A proline in a loop of the target lay near the middle of the binding site, between a long helix bearing charged side chains and a largely nonpolar patch of strands and loops. The target was transcription elongation factor GreAB from Cyclobacteriaceae, or possibly one domain of it, and the binder was a 64-residue miniprotein with two helices. Everything said here about structures and binding came from computation rather than measurement.

The target sequence was: MNSTTKTALLAKAQEMLRDQIKDIQRQLTELQESSEVEEKSSAGDKFETHQEMLHQTRDILEKRLASSRVMLAQLNAVPVKEMEKVDEGALIRVPMGNIWVSIPMGKVVLEDVEYQLVSRDSPLISALWDLKKGQSADFRGKQIEVKDLV

The binder began as: SDEDLKRLLEIWAAIGRIRIPIRYLEAKLRNSDDPDERRRVERQIEEARRQAERLEQEAEAIWQ

Folding the sequences together gives this model.
């Protein structure tokens, strides 16, 4: 693991979020077009009930769009440099795998290697905060070693 | 177990993703004068909080 790995993880995660944003925007466009057709062809109580369902769907999509944009902004702010301790931006290896302290995106696969992207607010990261390579901390009765850190 | 810790990491990431839009939704609620929009936004906030609470309970059950 090295800072080149972080650059590649950043690019991959950015691509995933940008693709999500694009897809959500497409869905909002399609939903708007569907709503306009329904308005012209429907009447009465069924139209109003269906329009309310479309409003709810639009609200869900707009929430997801906003969330993805916030995550992308947070991702763009993550330091991409070698770290000497568990801190925001640290890429660490622990017994259960590779963890990048960045955004709560979850599992990302890069060149057949799994990385867990988590925020610094994650309980495990809080327990490991400020540890250096080779140091360990207790997390709920289990010793977790920081085996590698960049 | 290491498998349990992997599951916990997935759950904590999911909780984080659920909580991100809450600040957006709260801002939307503050800026809205439309009663229908306000009701929908309030429901979205409540649902997000319930989902996060359920996941927190699931995580606690793994580490009881």
């Amino acid at each position: 693991m090295n800072s080149t790995t972080k650059t590649a993880l950043l690019a991959k995660a950015q691509e995933m979020l940008r693709d999500q944003i694009k897809d959500i925007q497409r869905q909002l466009t399609e939903l708007q077009e569907s709503s306009e057709v329904e308005e012209k062809s429907s009447a009465g109580d069924k139209f109003e009930t269906h329009q309310e369902m479309l409003h709810q769907t639009r609200d869900i999509l707009e929430k997801r769009l906003a969330s993805s944009r916030v995550m992308l902004a947070q991702l763009n702010a993550v330091p991409v440099k070698e770290m000497e301790k568990v801190d925001e931006g640290a890429l660490i290896r622990v017994p259960m795998g590779n963890i990048w302290v960045s955004i709560p995106m979850g599992k990302v696969v890069l060149e057949d290697v799994e990385y867990q992207l988590v925020s610094r607010d994650s309980p495990l990261i809080s327990a490991l905060w400020d540890l250096k390579k080779g140091q360990s901390a207790d997390f709920r009765g289990k010793q977790i070693e920081v085996k590698d850190l960049v | 177990s290491d498998e349990d810790l992997k599951r916990l990491l997935e759950i904590w990431a999911a909780i984080g993703r659920i909580r991100i839009p809450i600040r957006y939704l709260e801002a939307k609620l503050r800026n809205s004068d439309d009663p229908d929009e306000r009701r929908r936004v309030e429901r979205q906030i409540e649902e997000a909080r319930r989902q996060a609470e359920r996941l927190e309970q699931e995580a606690e059950a793994i580490w009881q």

The binder's first helix ran from the patch, past that proline, Pro104, to the target's helix, while its second helix made contact at both ends of the site. Each round made substitutions in the best binder so far, the incumbent, and was judged against it.

Round one combined Ser1→Gln/Leu5→Ile/Ala13→Trp/Glu60→Asp. Ser1 had grazed the target's Lys142, Leu5 had rested on its Met96 and Phe139, Ala13 had sat against its Pro104, and Glu60 had formed a salt bridge with its Arg140. Given these substitutions, the model expected greatly diminished binding, and it found no reliable pose. Tryptophan may have been too large for alanine's place, though no single change could be blamed.

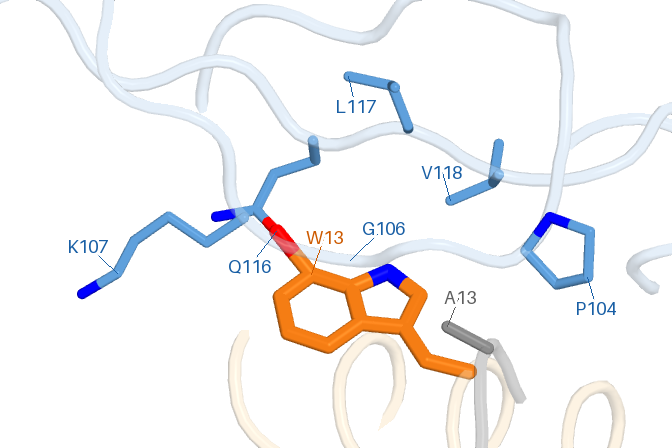
Ala13→Trp is shown with the old side chain in gray, the new one in orange, and target residues including Pro104, Gln116 and Val118 in blue. These views use one predicted model apiece and draw its polar contacts as dashes; only those that persist from model to model count as bonds in the text.

Next came Ile20→Leu, where the first-helix isoleucine had nestled among the target's Ser67, Val70, Met71 and Pro104. With the incumbent as the baseline, this lowered predicted affinity. Leucine kept the helix contacts but lost Pro104, and the binder's Leu5 slipped off the target's Phe139. Isoleucine branches closer to the backbone, which probably suited this spot better.

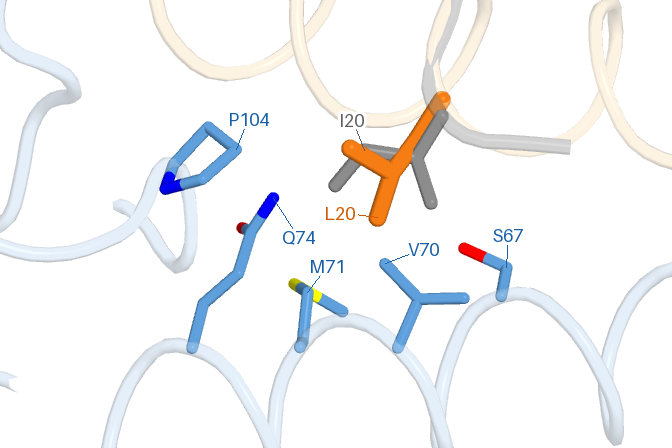
Ile20→Leu is shown with the target's Ser67, Val70, Met71 and Pro104.

Round three tried Arg43→Met in the second helix, where arginine had only brushed the target's Glu52 and Gln56. Predicted binding remained comparable. Methionine found no lasting partner and the binder's Arg40 left the target's His55, suggesting that these peripheral contacts mattered little.

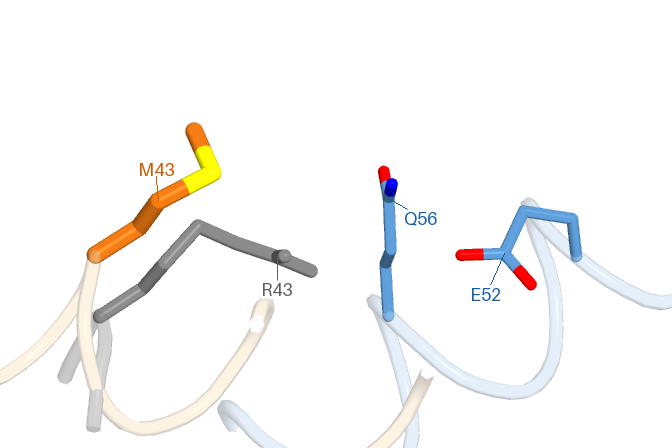
Arg43→Met is shown with the target's Glu52 and Gln56.

Leu9→Glu replaced a first-helix leucine that had leaned on the target's Ile99. With this substitution made, binding was likely to be poorer. Glutamate hydrogen-bonded to the target's Ser122 and touched its Leu124, but the binder's Trp12 lost the target's Phe139, and its Ala13 lost Pro104. A hydrogen bond probably could not repay the cost of stripping water from a charge in this greasy patch.

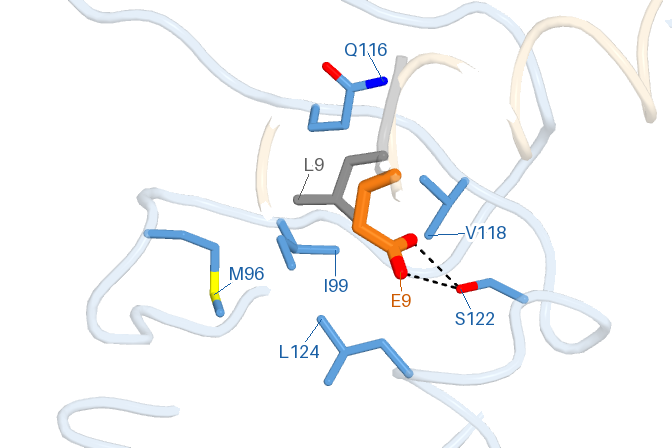
Leu9→Glu is shown with the target's Ile99, Ser122 and Leu124.

Round five brought Arg17→Gln/Leu25→Pro/Lys28→Arg/Arg40→Thr. Arg17 had hydrogen-bonded to the target's backbone at Pro104 and Met105, Leu25 had lain against its Lys63, and Lys28 and Arg40 had formed salt bridges with its Glu62 and Asp59, respectively. For this variant, computed affinity declined steeply. Glutamine preserved the backbone bonds, but the other new residues made no stable contact. Lost charge pairs and a helix-disrupting proline were both plausible causes.

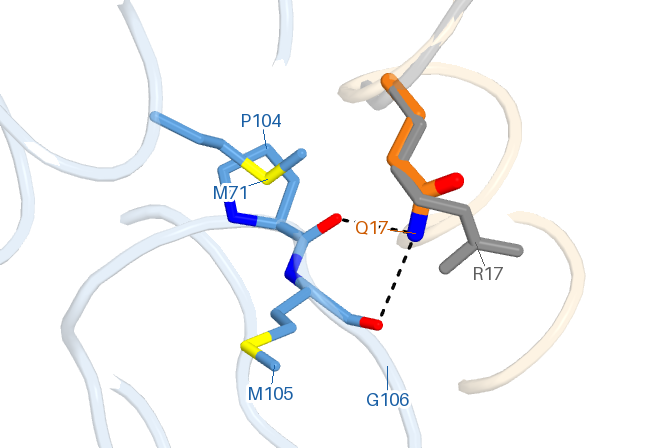
Arg17→Gln is shown with the target's Met71, Pro104 and Met105.

Glu10→Tyr altered a first-helix residue that had scarcely reached the target's Gln116. Under this substitution, the modelled interface became neither stronger nor weaker. The ring apparently had nothing to settle against.

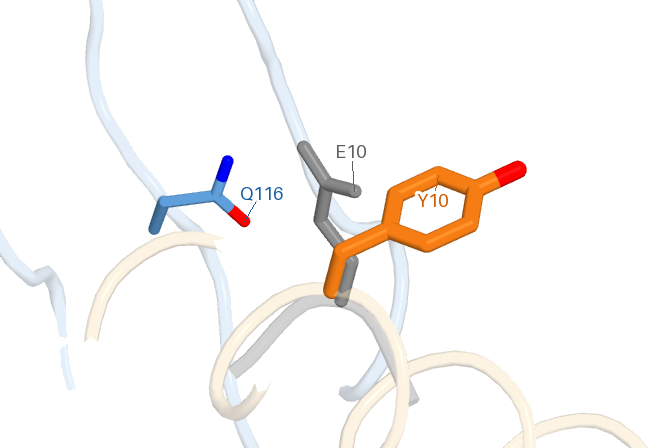
Glu10→Tyr is shown with the target's Gln116.

Leu5→Met returned to the leucine on the target's Met96 and Phe139. Given this substitution, the model expected essentially unaltered binding. Methionine, similarly nonpolar, kept the same partners. The starting design was still the incumbent.

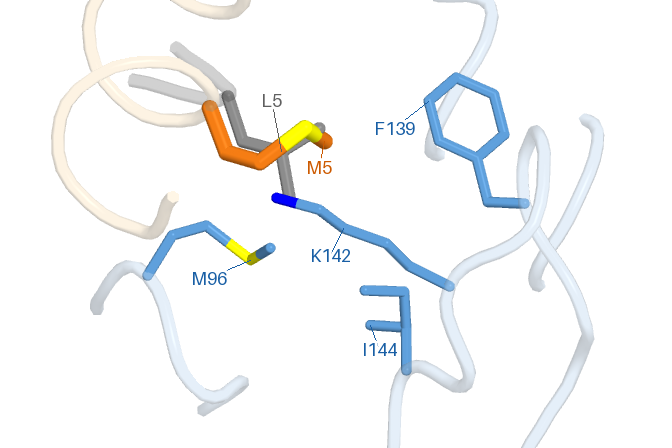
Leu5→Met is shown with the target's Met96, Phe139 and Lys142.

Round eight combined Glu10→Asp/Gly16→Asn/Tyr24→Asp/Glu60→Ala. Glu10 and Gly16 had lightly touched the target's Gln116 and Pro104, respectively, Tyr24 had covered its Lys63 and Ala66, and Glu60 had paired with its Arg140. Against the incumbent, these substitutions sharply lowered predicted affinity, and no trustworthy pose emerged. Crowding at the target's Pro104 or loss of the tyrosine's broad surface could have contributed, but neither was tested alone.

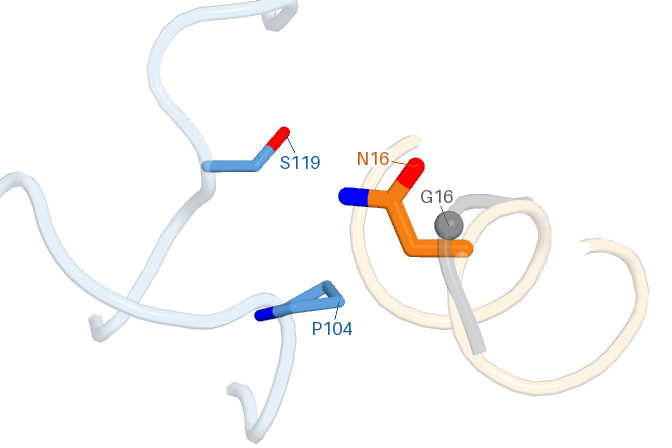
Gly16→Asn is shown near the target's Pro104 and Ser119, with the variant laid onto the earlier design's pose.

Pro21→Asp changed a proline within the first helix that had pressed against the target's Lys63 and Ser67. Predicted binding improved, and this variant became the incumbent. Aspartate formed a salt bridge with that lysine and a hydrogen bond with that serine. It probably helped by answering both polar groups, and removing proline may also have steadied the helix.

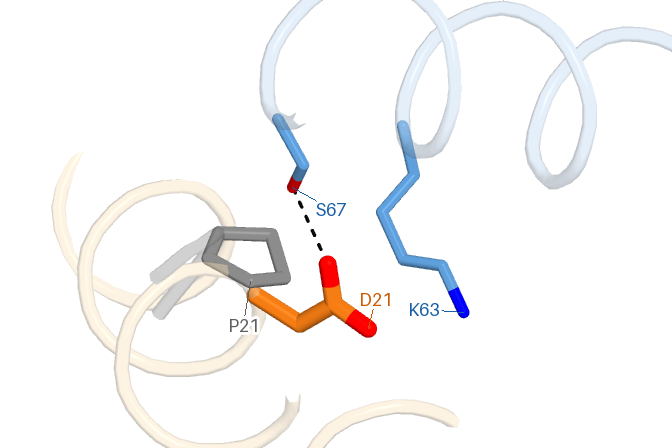
Pro21→Asp is shown with the target's Lys63 and Ser67.

Round ten tried Lys6→Arg, where the lysine had lain along the target's Met96. With arginine there, binding was likely to be comparable. The new side chain only skimmed that methionine, so close contact seemed dispensable.

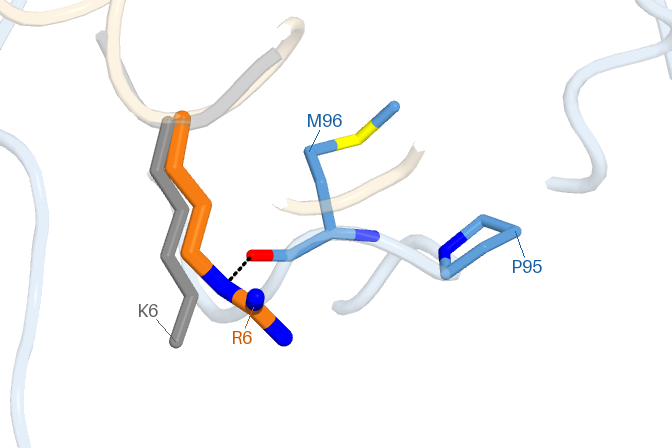
Lys6→Arg is shown with the target's Pro95 and Met96.

Ala61→Glu concerned a second-helix residue with no regular target partner. For this variant, predicted affinity held steady. Glutamate also stayed clear of the target, presumably in solvent.

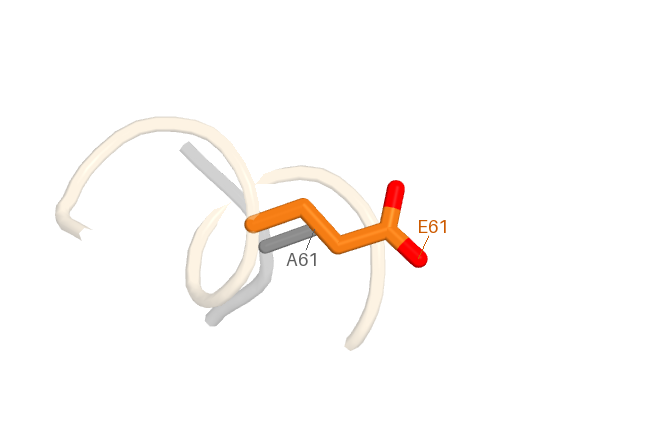
Ala61→Glu is shown with no target residue near enough to draw.

Round twelve introduced Leu5→Ile/Trp12→Tyr/Gly16→Ala/Trp63→Leu. In the incumbent, Leu5 had touched the target's Met96 and Lys142, Trp12 its Pro123, Leu124 and Phe139, and Trp63 its Phe139 and Arg140, while Gly16 had just reached its Pro104. Under these substitutions, the modelled interface became stronger, and all were carried forward.

Ile5 added the target's Phe139, Ala16 settled onto its Pro104, and the binder's Leu9 gained its Leu124. Tyr12 retained only the target's Pro123, and Leu63 only its Arg140, while the binder's Ile20 lost Pro104 and Arg17 lost its bond to Met105. Smaller side chains may have let the patch repack, and alanine favors helices more than glycine does, but the credit could not be divided. Leu5→Ile had also appeared in round one, a reminder that a group's outcome says little about each member.

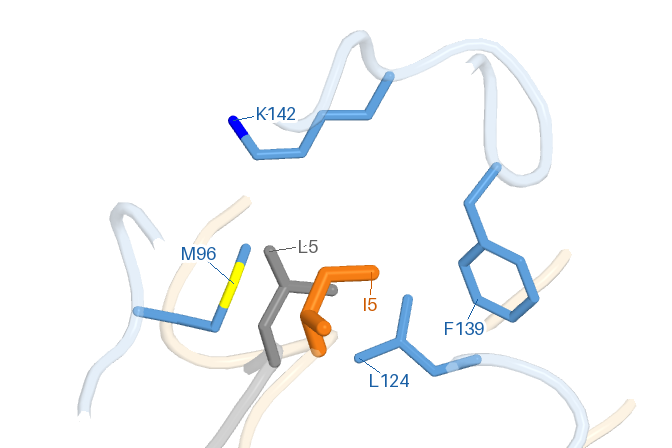
Leu5→Ile is shown with the target's Met96, Leu124, Phe139 and Lys142.

Gln44→Met replaced a second-helix glutamine that had hydrogen-bonded to the target's Asp59. Given this substitution, the model expected improved binding, and the variant took over as incumbent. Methionine lay across the target's Asp59, Ile60 and Lys63. Covering the isoleucine and the carbon portions of its charged neighbors was probably worth more than an exposed hydrogen bond.

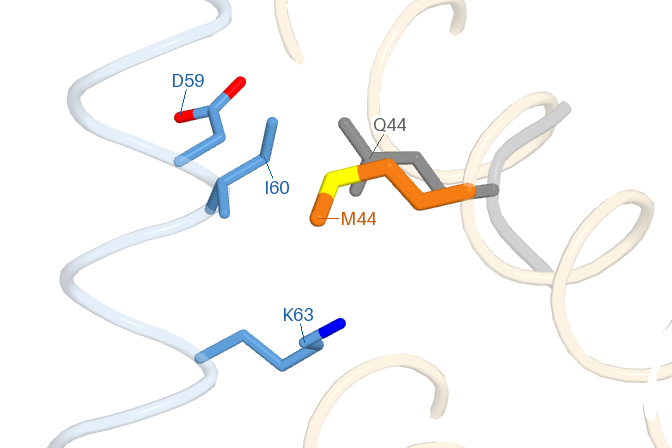
Gln44→Met is shown with the target's Asp59, Ile60 and Lys63.

Lys6→Leu revisited the lysine beside the target's Met96. Relative to the incumbent, it kept predicted affinity at baseline. Leucine held the same contact, so the charge seemed unnecessary.

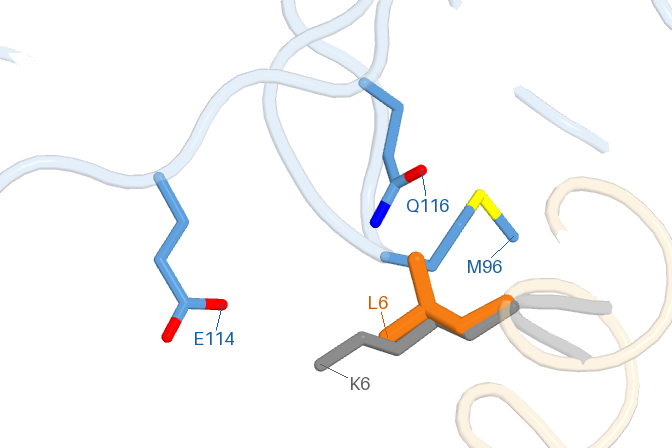
Lys6→Leu is shown with the target's Met96, Glu114 and Gln116.

Round fifteen tried Val41→Thr, at a second-helix position that had made no consistent target contact. Predicted binding remained comparable. Threonine made none either, and although the binder's Glu37 moved away from the target's like-charged Asp59, no benefit was evident.

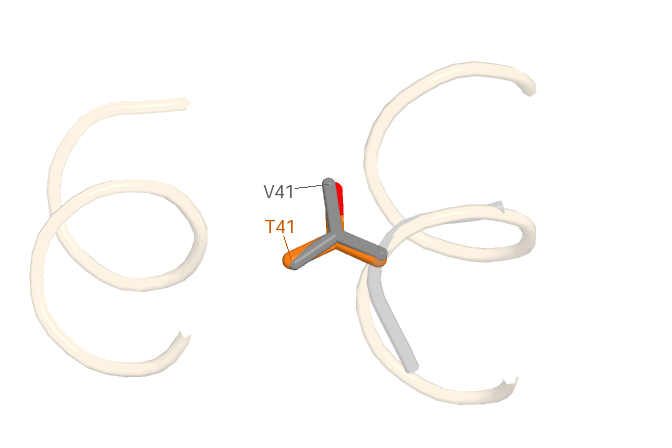
Val41→Thr is shown with no target residue close enough to appear.

Ile5→Lys changed the isoleucine that had touched the target's Met96, Phe139 and Lys142. With lysine there, binding was likely to be comparable. It retained only Met96, and the binder's Asp2 lost its salt bridge to the target's Lys142. Meanwhile the binder's Lys6 paired with the target's Glu114, and Leu9 reached its Met96 and Gln116, which may have compensated.

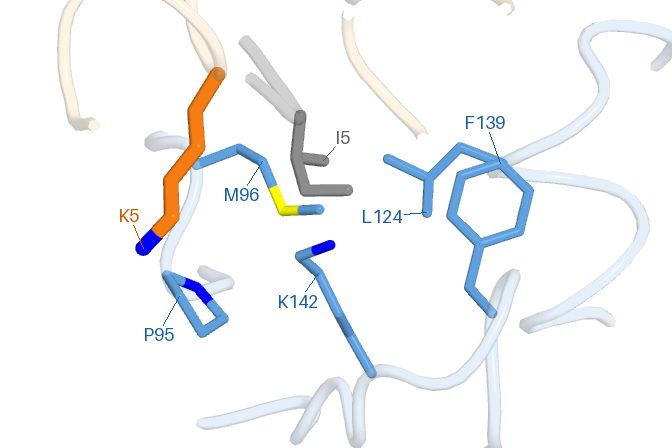
Ile5→Lys is shown with the target's Met96, Phe139 and Lys142.

Leu8→His altered a first-helix leucine that had been at the fringe of the target's Phe139. For this variant, computed affinity held steady. Histidine rested on the target's Pro123, and neighboring binder residues picked up contacts too. Why these brought no clear gain was not apparent.

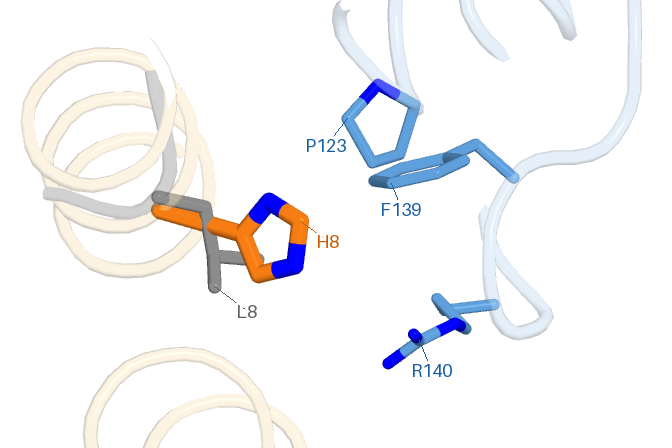
Leu8→His is shown with the target's Pro123, Phe139 and Arg140.

Leu63→Tyr changed the leucine near the binder's end that had leaned on the target's Arg140. Under this substitution, the modelled interface grew neither stronger nor weaker. Tyrosine met the same arginine, and its ring apparently added little.

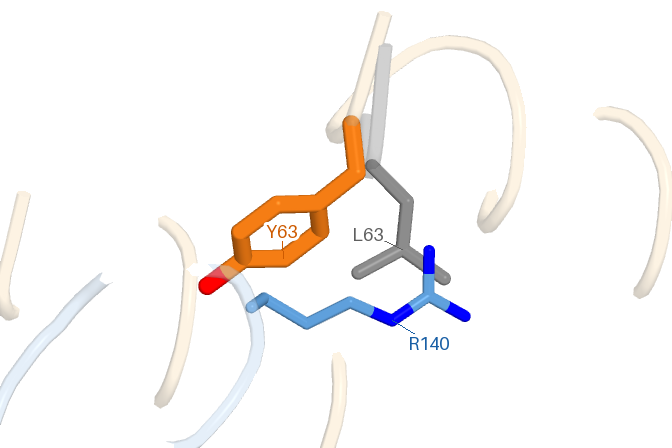
Leu63→Tyr is shown with the target's Arg140.

Ile5→Val shortened the side chain lying against the target's Met96, Phe139 and Lys142. Given this substitution, the model expected binding to be about the same. Valine lost Phe139, which suggested, as lysine had, that this contact was optional.

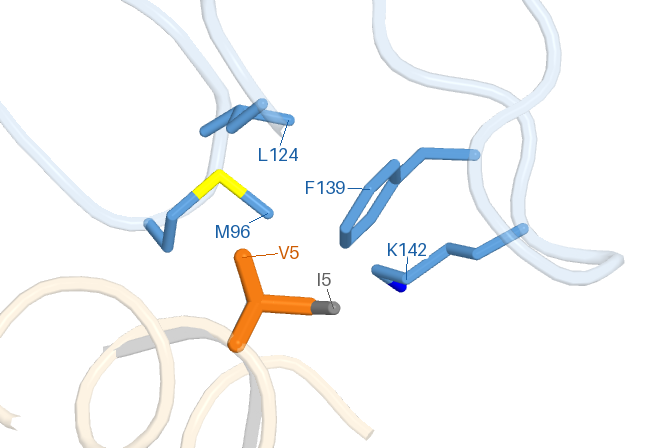
Ile5→Val is shown with the target's Met96, Phe139 and Lys142.

The best design overall was therefore the one from round thirteen, carrying Leu5→Ile/Trp12→Tyr/Gly16→Ala/Pro21→Asp/Gln44→Met/Trp63→Leu. Its interface was modelled with confidence, and it was predicted to bind far better than the starting design.

Its sequence was: SDEDIKRLLEIYAAIARIRIDIRYLEAKLRNSDDPDERRRVERMIEEARRQAERLEQEAEAILQ

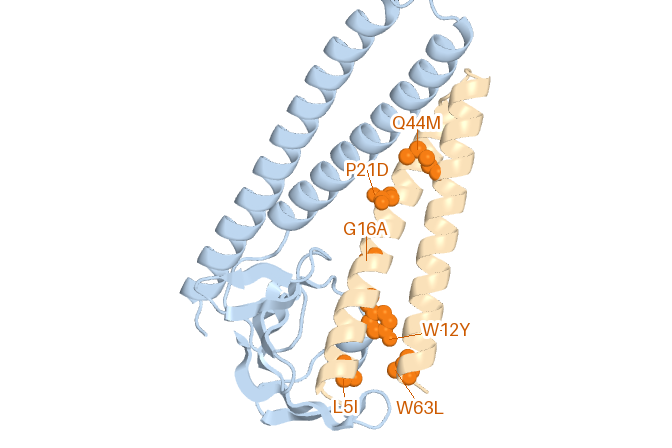
The final complex is shown with the target in pale blue, the binder in pale orange, and side chains that differ from the start as orange spheres.

Along the target's helix, the predictions favored aspartate at binder position 21, facing Lys63 and Ser67, methionine at 44, covering Ile60, and isoleucine over leucine at 20, against Val70 and Met71. Toward the target's Ile99 and Leu124, they favored a nonpolar residue at 9 over an acidic one.

Other preferences came only from grouped substitutions and were less certain. The favored binder had alanines at 13 and 16 against the target's Pro104, with Arg17 bonding to that loop's backbone. It had tyrosines at 12 and 24 on the target's Pro123 and Ala66, respectively, and Lys28 and Arg40 opposite its acidic Glu62 and Asp59. Binder positions 5, 6, 8, 10, 41, 43, 61 and 63 tolerated the single substitutions tried. The predictions argued against a charge at 9 and, more tentatively, against larger side chains at 13 and 16, proline within the first helix, and giving up the binder's salt bridges to the target's helix.